The target is zebrafish WD repeat domain-containing protein 83 (wdr83).

Target sequence: MAFPQPRPQAPQLPQHLWRTVDCQQGAVRAVRFNADGNYLLTCGSDKSLKLWSVSRGTLLKTYSGHGYEVLDADGSYDNSQLCSCSSDKTVILWDVASGQVTRKLRGHAGKVNCVQFNEEATVMLSGSIDGTVRCWDTRSRRMEPIQILDESQDGISSLKVSEHELLTGSVDGRVRRYDLRMGQLQVDYIGSPITCVCFSRDGQCTLSSSLDSTVRLLDKSTGEMLGEYSGHVNKGYKLDCCLTDKDTHVLSCSEDGHVYYWDLVEGSLTLKLPVGKAVVQSLSFHPTEPRLLTSMEGRVQVWGAEPEDAAENES

Starting nanobody: EVQLVESGGGLVQPGGSLRLSCAASGFTFSRYAMYWVRQAPGKGLEWVSEINTGGSNTKYPDSVKGRFTISRDNAKNTLYLQMNSLRPEDTAVYYCAKSFTYYYDSSGYLTYFDYRGQGTLVTVSS

Predicted complex (target, then binder):
Amino acid sequence: MAFPQPRPQAPQLPQHLWRTVDCQQGAVRAVRFNADGNYLLTCGSDKSLKLWSVSRGTLLKTYSGHGYEVLDADGSYDNSQLCSCSSDKTVILWDVASGQVTRKLRGHAGKVNCVQFNEEATVMLSGSIDGTVRCWDTRSRRMEPIQILDESQDGISSLKVSEHELLTGSVDGRVRRYDLRMGQLQVDYIGSPITCVCFSRDGQCTLSSSLDSTVRLLDKSTGEMLGEYSGHVNKGYKLDCCLTDKDTHVLSCSEDGHVYYWDLVEGSLTLKLPVGKAVVQSLSFHPTEPRLLTSMEGRVQVWGAEPEDAAENES
Amino acid sequence: EVQLVESGGGLVQPGGSLRLSCAASGFTFSRYAMYWVRQAPGKGLEWVSEINTGGSNTKYPDSVKGRFTISRDNAKNTLYLQMNSLRPEDTAVYYCAKSFTYYYDSSGYLTYFDYRGQGTLVTVSS
């Protein structure tokens, strides 16, 4: 069952531009909040990963070591480590403070599209165009994956980890959910190449975006479609989707330069946020606040629910 | 060094209640999901409950859902399991475990719970 929010007060949606960050990384392929939402990561086509302060908008550190574009990244829960993945077919584990490569993990046969730590940062999971998900032990000196999941018939475009569950999206048009505790696999057939998957905040639903320009909300336990959201353009790019901090709205990037917001329950378009005139490739929603990151070409923008001058906590 | 010390077990009549505690030390307790697992005589290890780092999300298998409640106090580094409406089949040694590292052999899945204590014995007998 989807979690429609009661409407005792109107939800605040991030629609006011607070900050533009010119990352100087070429195209920014992915933008990500860290776990507490105080920092952001930018994945550059210039092969760099950068860490920024959200509140100050200032560059904190640059991580260089990938041989081609950085396609995704994630920060550990305790802010001590980063992981990243690249068109160079590797996953890199970084020490945040020193900027040093802790490990550079090889084994994928093609570009690595997605990477995430598990909740405890004891495992990294990576998904590749080679159709595999690989699990890597962050605490071991072993350079081999501790597991390879090869059920997919085509490339992996997106993955998310929540507690004991792994959610994957594949070009084969399927969303797969692995219950790692019980060793079970649930497969939901969407029918078009998947570009992004995520869990709802309450953990009861899954969200997927696909190249038929449609975002779908499914009941996690049954696989029933609870909502379908369209009107945006997603025909050729790996674009992000997500839910708001309180599961009131569904968001998607679009090839037309907008971020689309739909009411979760009614499915109606609430807001078409103009970001610019190019493909909006990535977005990330703050874990607990109505705050949004977007990337379009080489720019990252931070959006808030109110004009920045009204945000007295900014100082 | 990671230490997990379970307590609160004992002998109880069917339908009774017990509250188990787990004192944690040697790691940052608030950063790990925590678990209760149990091992009945002659049986394998069974997952009984799970709680996320902040305590806002709890999970249970059908065998205990509605009867058991997991909770945590991050300020005291303590994990709890409230067990109500106890049945003879709940008889087991109960262990607390911190979040796991998955160890998969080349042929399958192996879920690893990081349990280190002696456990606490719960006996439900009429």

All structures and outcomes described here are predictions from a structural model, plausible but never measured.

### Trial 1: G54R, Y103T

The first swaps were G54R in the binder's CDR2 and Y103T in CDR3. The starting design had no reliable placement on the target, so neither old residue had identifiable contacts. With these swaps, the binder was predicted to bind just as poorly. It still found no definite site, and the starting design remained the baseline.

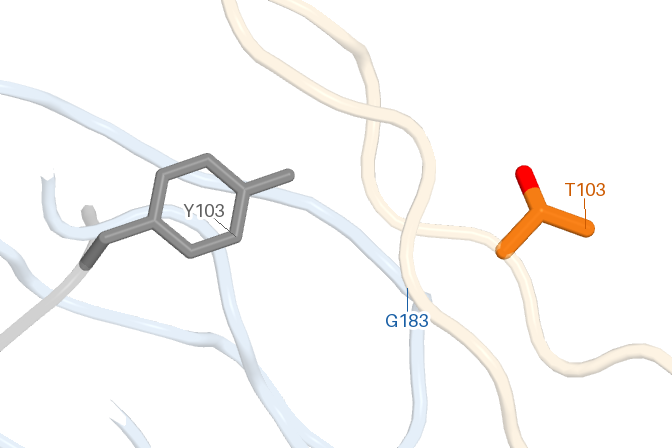
Y103T near target G183, with the old binder overlaid on the new pose, the old side chain gray, the new one orange and the target blue. Each close-up shows one of several predicted models, with close polar atoms joined by dashes; the text follows the consensus of the predictions, so the two can differ.

### Trial 2: E50H

E50H replaced an acidic CDR2 residue that had no assignable partner. Modelled in complex with the target, the variant seemed an equally poor binder. Its position stayed uncertain, and the swap was dropped.

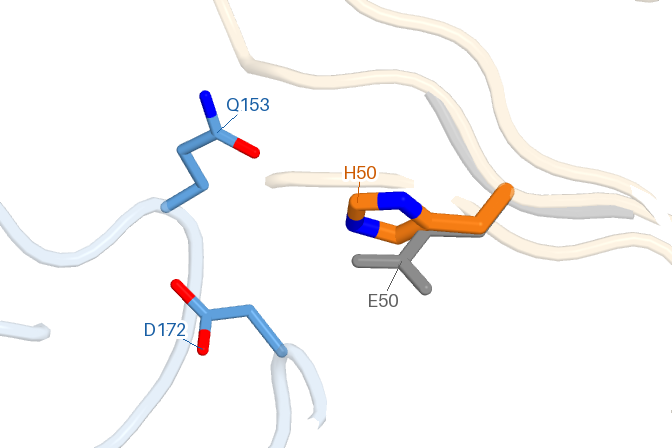
E50H near target Q153 and D172, with the old binder overlaid on the new pose.

### Trial 3: A33H, S99R, T111V

A33H in CDR1 came with S99R and T111V in CDR3, again at positions without established contacts. The variant's predicted grip was no tighter or looser than before. No convincing complex emerged, so the baseline stood.

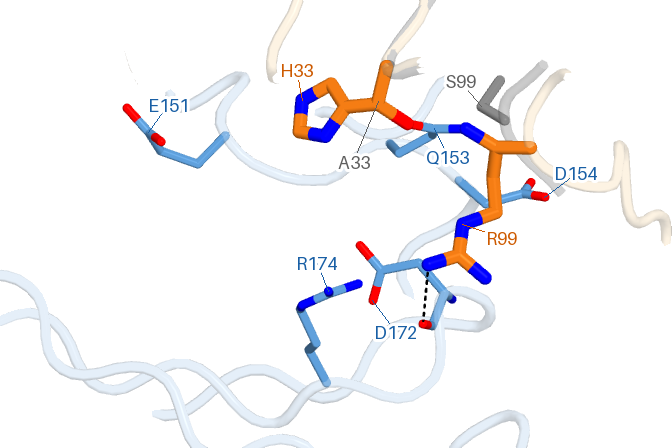
S99R and A33H near target E151, Q153, D154, D172 and R174, with the old binder overlaid on the new pose.

### Trial 4: T53Y, G54R, S99R

T53Y and G54R in CDR2 and S99R in CDR3 enlarged small residues with no known partners. Scoring these swaps suggested far better binding, and the variant became the baseline.

The binder now had a defined site. Its Y53 lay against target I190, R216 and M225, and its R54 formed a salt bridge with target E228. Binder R99 paired with target D188, hydrogen-bonded to Q186 and the backbone of K220 and S221, and rested against Q186, T222 and G223, despite the target's positive R177 nearby.

Each arginine had appeared earlier without helping. The aromatic ring at 53 may have been the missing piece, or the swaps may have needed one another, but none was tested alone.

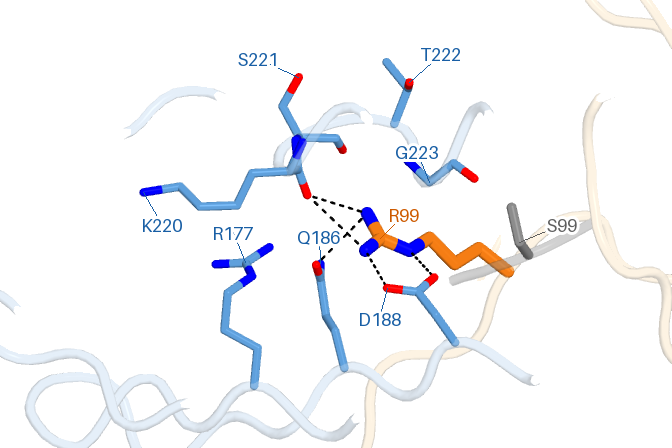
S99R among target R177, Q186, D188, K220, S221, T222 and G223, with the old binder overlaid on the new pose.

### Trial 5: S106G, Y109L

S106G and Y109L changed CDR3 residues that made no lasting contact with the target. Edited this way, the binder was expected to bind about as strongly. Its L109 only grazed target E151, probably too little to matter, while some contacts shifted elsewhere. Neither swap was kept.

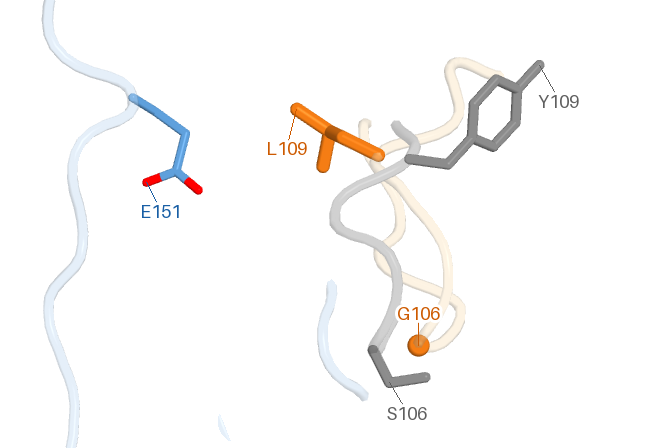
Y109L and S106G, shown with target E151.

### Trial 6: R54K

R54K altered the CDR2 arginine that paired with target E228. In the modelled complex, the variant seemed little different as a binder. Lysine preserved the salt bridge, suggesting that positive charge mattered more here than arginine's shape. The baseline kept R54.

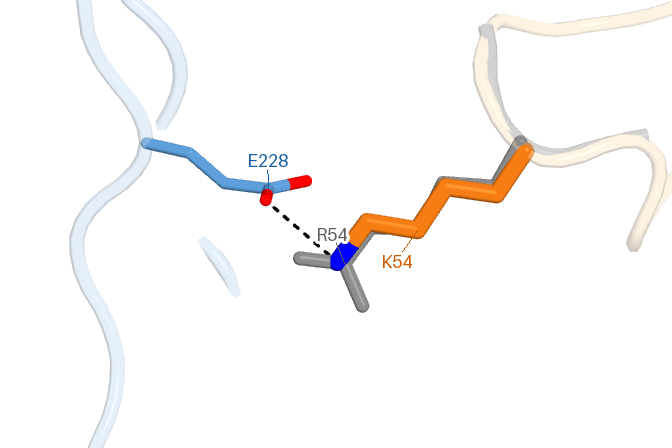
R54K beside target E228.

### Trial 7: S106G, Y109W

S106G was paired with Y109W, at CDR3 positions that still had no consistent target partner. The variant's computed grip was tighter than before, and it became the baseline.

Binder W109 hydrogen-bonded to target E151 and nestled against E151, Y178, G183, Q184 and L185. Since S106G had also accompanied leucine without benefit, tryptophan was the likely source of the gain. Its broad ring system and NH donor apparently engaged a patch that tyrosine and leucine did not.

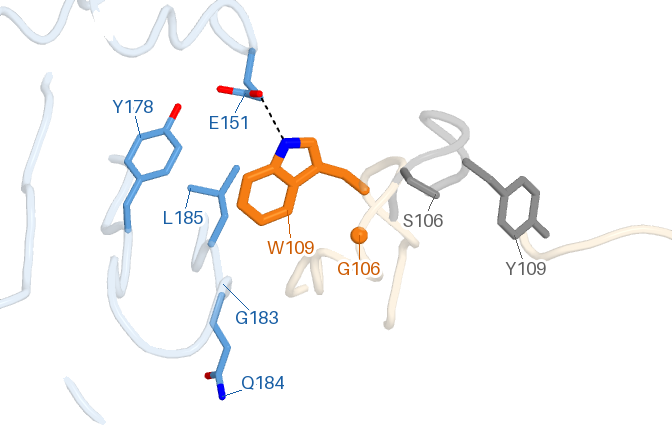
Y109W and S106G with target E151, Y178, G183, Q184 and L185, the old binder overlaid on the new pose.

### Trial 8: E1Q, N57S, L110E

E1Q in the framework and L110E in CDR3 changed residues with no stable contacts, while N57S shortened a CDR2 residue lying against target Y189 and G191. Scoring the set suggested essentially unchanged binding.

Binder S57 kept that packing and added hydrogen bonds to target Y189 and the G191 backbone. Such bonds may do little more than replace bonds to water. The swaps were not carried forward.

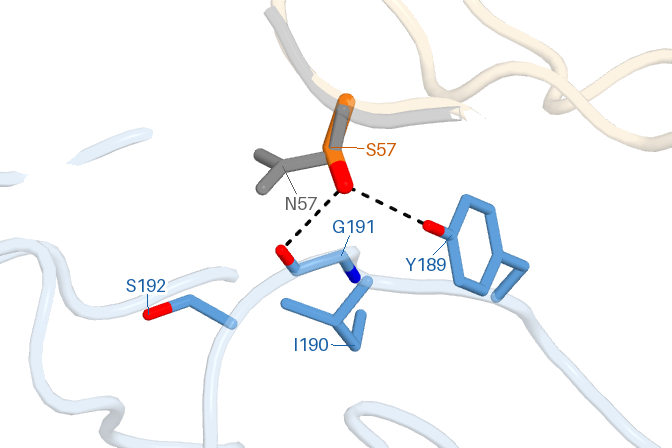
N57S beside target Y189, I190, G191 and S192.

### Trial 9: E50Q, N57Q, R99T

E50Q removed the CDR2 charge that paired with target R174, at a position also touching target Y189. N57Q lengthened the residue against target Y189 and G191, and R99T removed the CDR3 arginine bonded to target D188 and its surroundings. With these swaps, the binder was predicted to bind far less strongly.

It no longer settled into a reliable position, and the baseline stood. Losing the salt bridges and R99's backbone-directed hydrogen bonds was a plausible cause, though no single swap could be blamed.

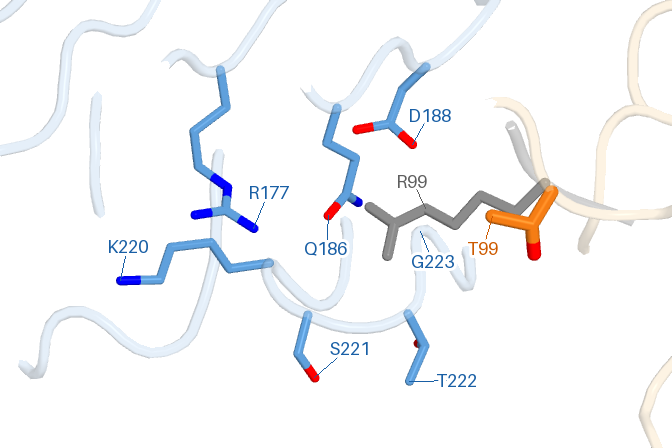
R99T with target R177, Q186, D188, K220, S221, T222 and G223.

### Trial 10: R54K, Y104R, G108T

R54K, at the salt bridge to target E228, joined Y104R and G108T in CDR3. Binder Y104 touched target G183 and shared a backbone hydrogen bond with it, whereas binder G108 had no regular partner. Modelled on the target, this variant seemed about as strong a binder as the baseline.

The target's E228 and G183 contacts survived and binder T108 stayed unengaged, which may explain the similar result. None of the swaps was adopted.

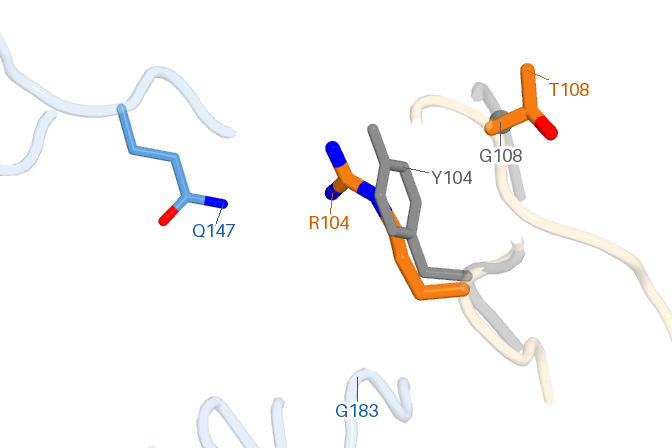
Y104R and G108T with target Q147 and G183.

### Trial 11: D105T, L110E

D105T and L110E removed a negative charge at one CDR3 position and added one at another. Neither old residue touched the target consistently. The variant's predicted grip was slightly tighter, making it the baseline. The new residues made no persistent contact either, so the contacts did not explain this small gain.

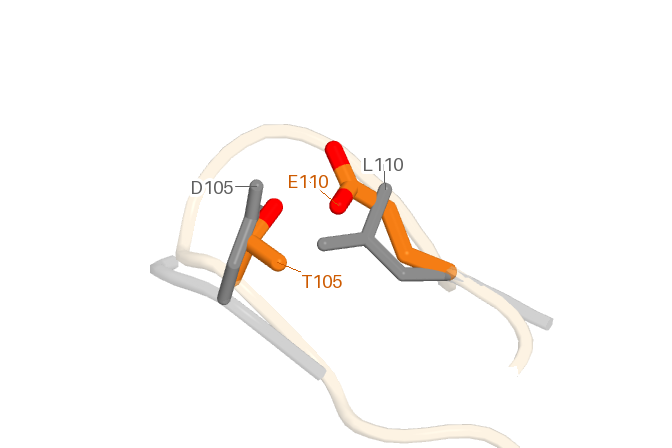
D105T and L110E, with no target residue close enough to draw.

### Trial 12: S107D

S107D put an acid at a CDR3 position with no lasting target contact. Scoring it suggested about the same binding. The aspartate also found no partner, and the loss of packing between binder A33 and target Y189 had no evident cost. The baseline kept serine.

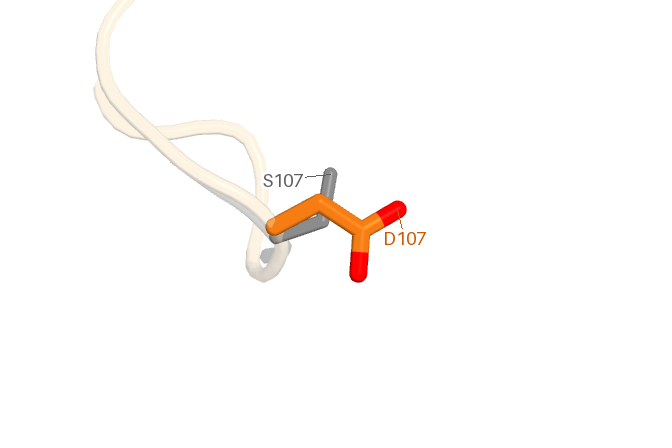
S107D, with no target residue near enough to show.

### Trial 13: T58M, K59Y

T58M and K59Y changed neighbours in CDR2. Binder T58 only brushed target Y189, while binder K59 lay against that ring and hydrogen-bonded to the backbone of target D172. So edited, the binder was predicted to bind less strongly, and both swaps were dropped.

Binder M58 made a backbone hydrogen bond to target Y189, and binder Y59 still touched the ring but lacked the bond to D172. Binder A33 and N57 also lost their packing on target Y189, as did binder Y53 on target I190, although N57 gained a bond to the target's G191 backbone. The bulkier pair may have unsettled the fit, but their effects were not separated.

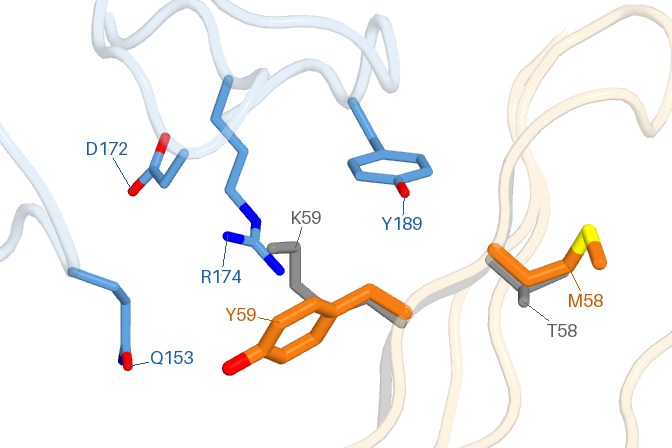
K59Y and T58M with target Q153, D172, R174 and Y189.

### Trial 14: Y104R

Y104R was tried alone, at the CDR3 position touching target G183. Modelled in the complex, the variant seemed a weaker binder, and the baseline stood.

The G183 contacts persisted, but binder W109 lost contact with target Y178, and target Y189 lost its packing with binder A33 and its backbone hydrogen bond with binder Y35. Tyrosine may have helped hold the loop in place. Any such role seemed to depend on context, since the same swap was tolerated in trial 10, with other swaps and an earlier baseline.

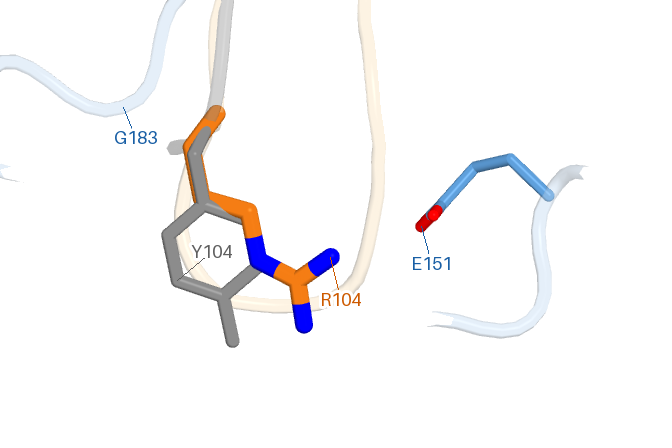
Y104R with target E151 and G183.

### The resulting design

The best design came from trial 11 and carried T53Y, G54R, S99R, D105T, S106G, Y109W and L110E. It was predicted to bind far better than the start, with a confidently modelled interface.

Final sequence: EVQLVESGGGLVQPGGSLRLSCAASGFTFSRYAMYWVRQAPGKGLEWVSEINYRGSNTKYPDSVKGRFTISRDNAKNTLYLQMNSLRPEDTAVYYCAKRFTYYYTGSGWETYFDYRGQGTLVTVSS

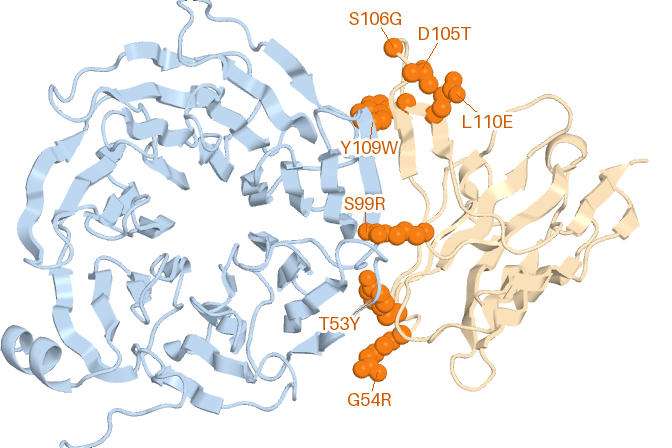
The final complex, with the target pale blue, the binder pale orange and side chains that differ from the start as orange spheres.

The predictions favored arginine at binder position 99 to reach target D188 and nearby backbone, tyrosine at 53 against target I190, R216 and M225, and either arginine or lysine at 54 facing target E228. At binder position 109, they preferred tryptophan over tyrosine or leucine for the patch around target E151 and Y178.

They also favored keeping binder E50 opposite target R174, binder N57 (or serine) and K59 around target Y189, and binder Y102 and Y104, whose backbones paired with target L185 and G183. The changes to avoid were E50Q, N57Q and R99T together, the bulky pair at 58 and 59, and Y104R alone in the final loop. Swaps at positions that stayed out of contact offered little predicted benefit.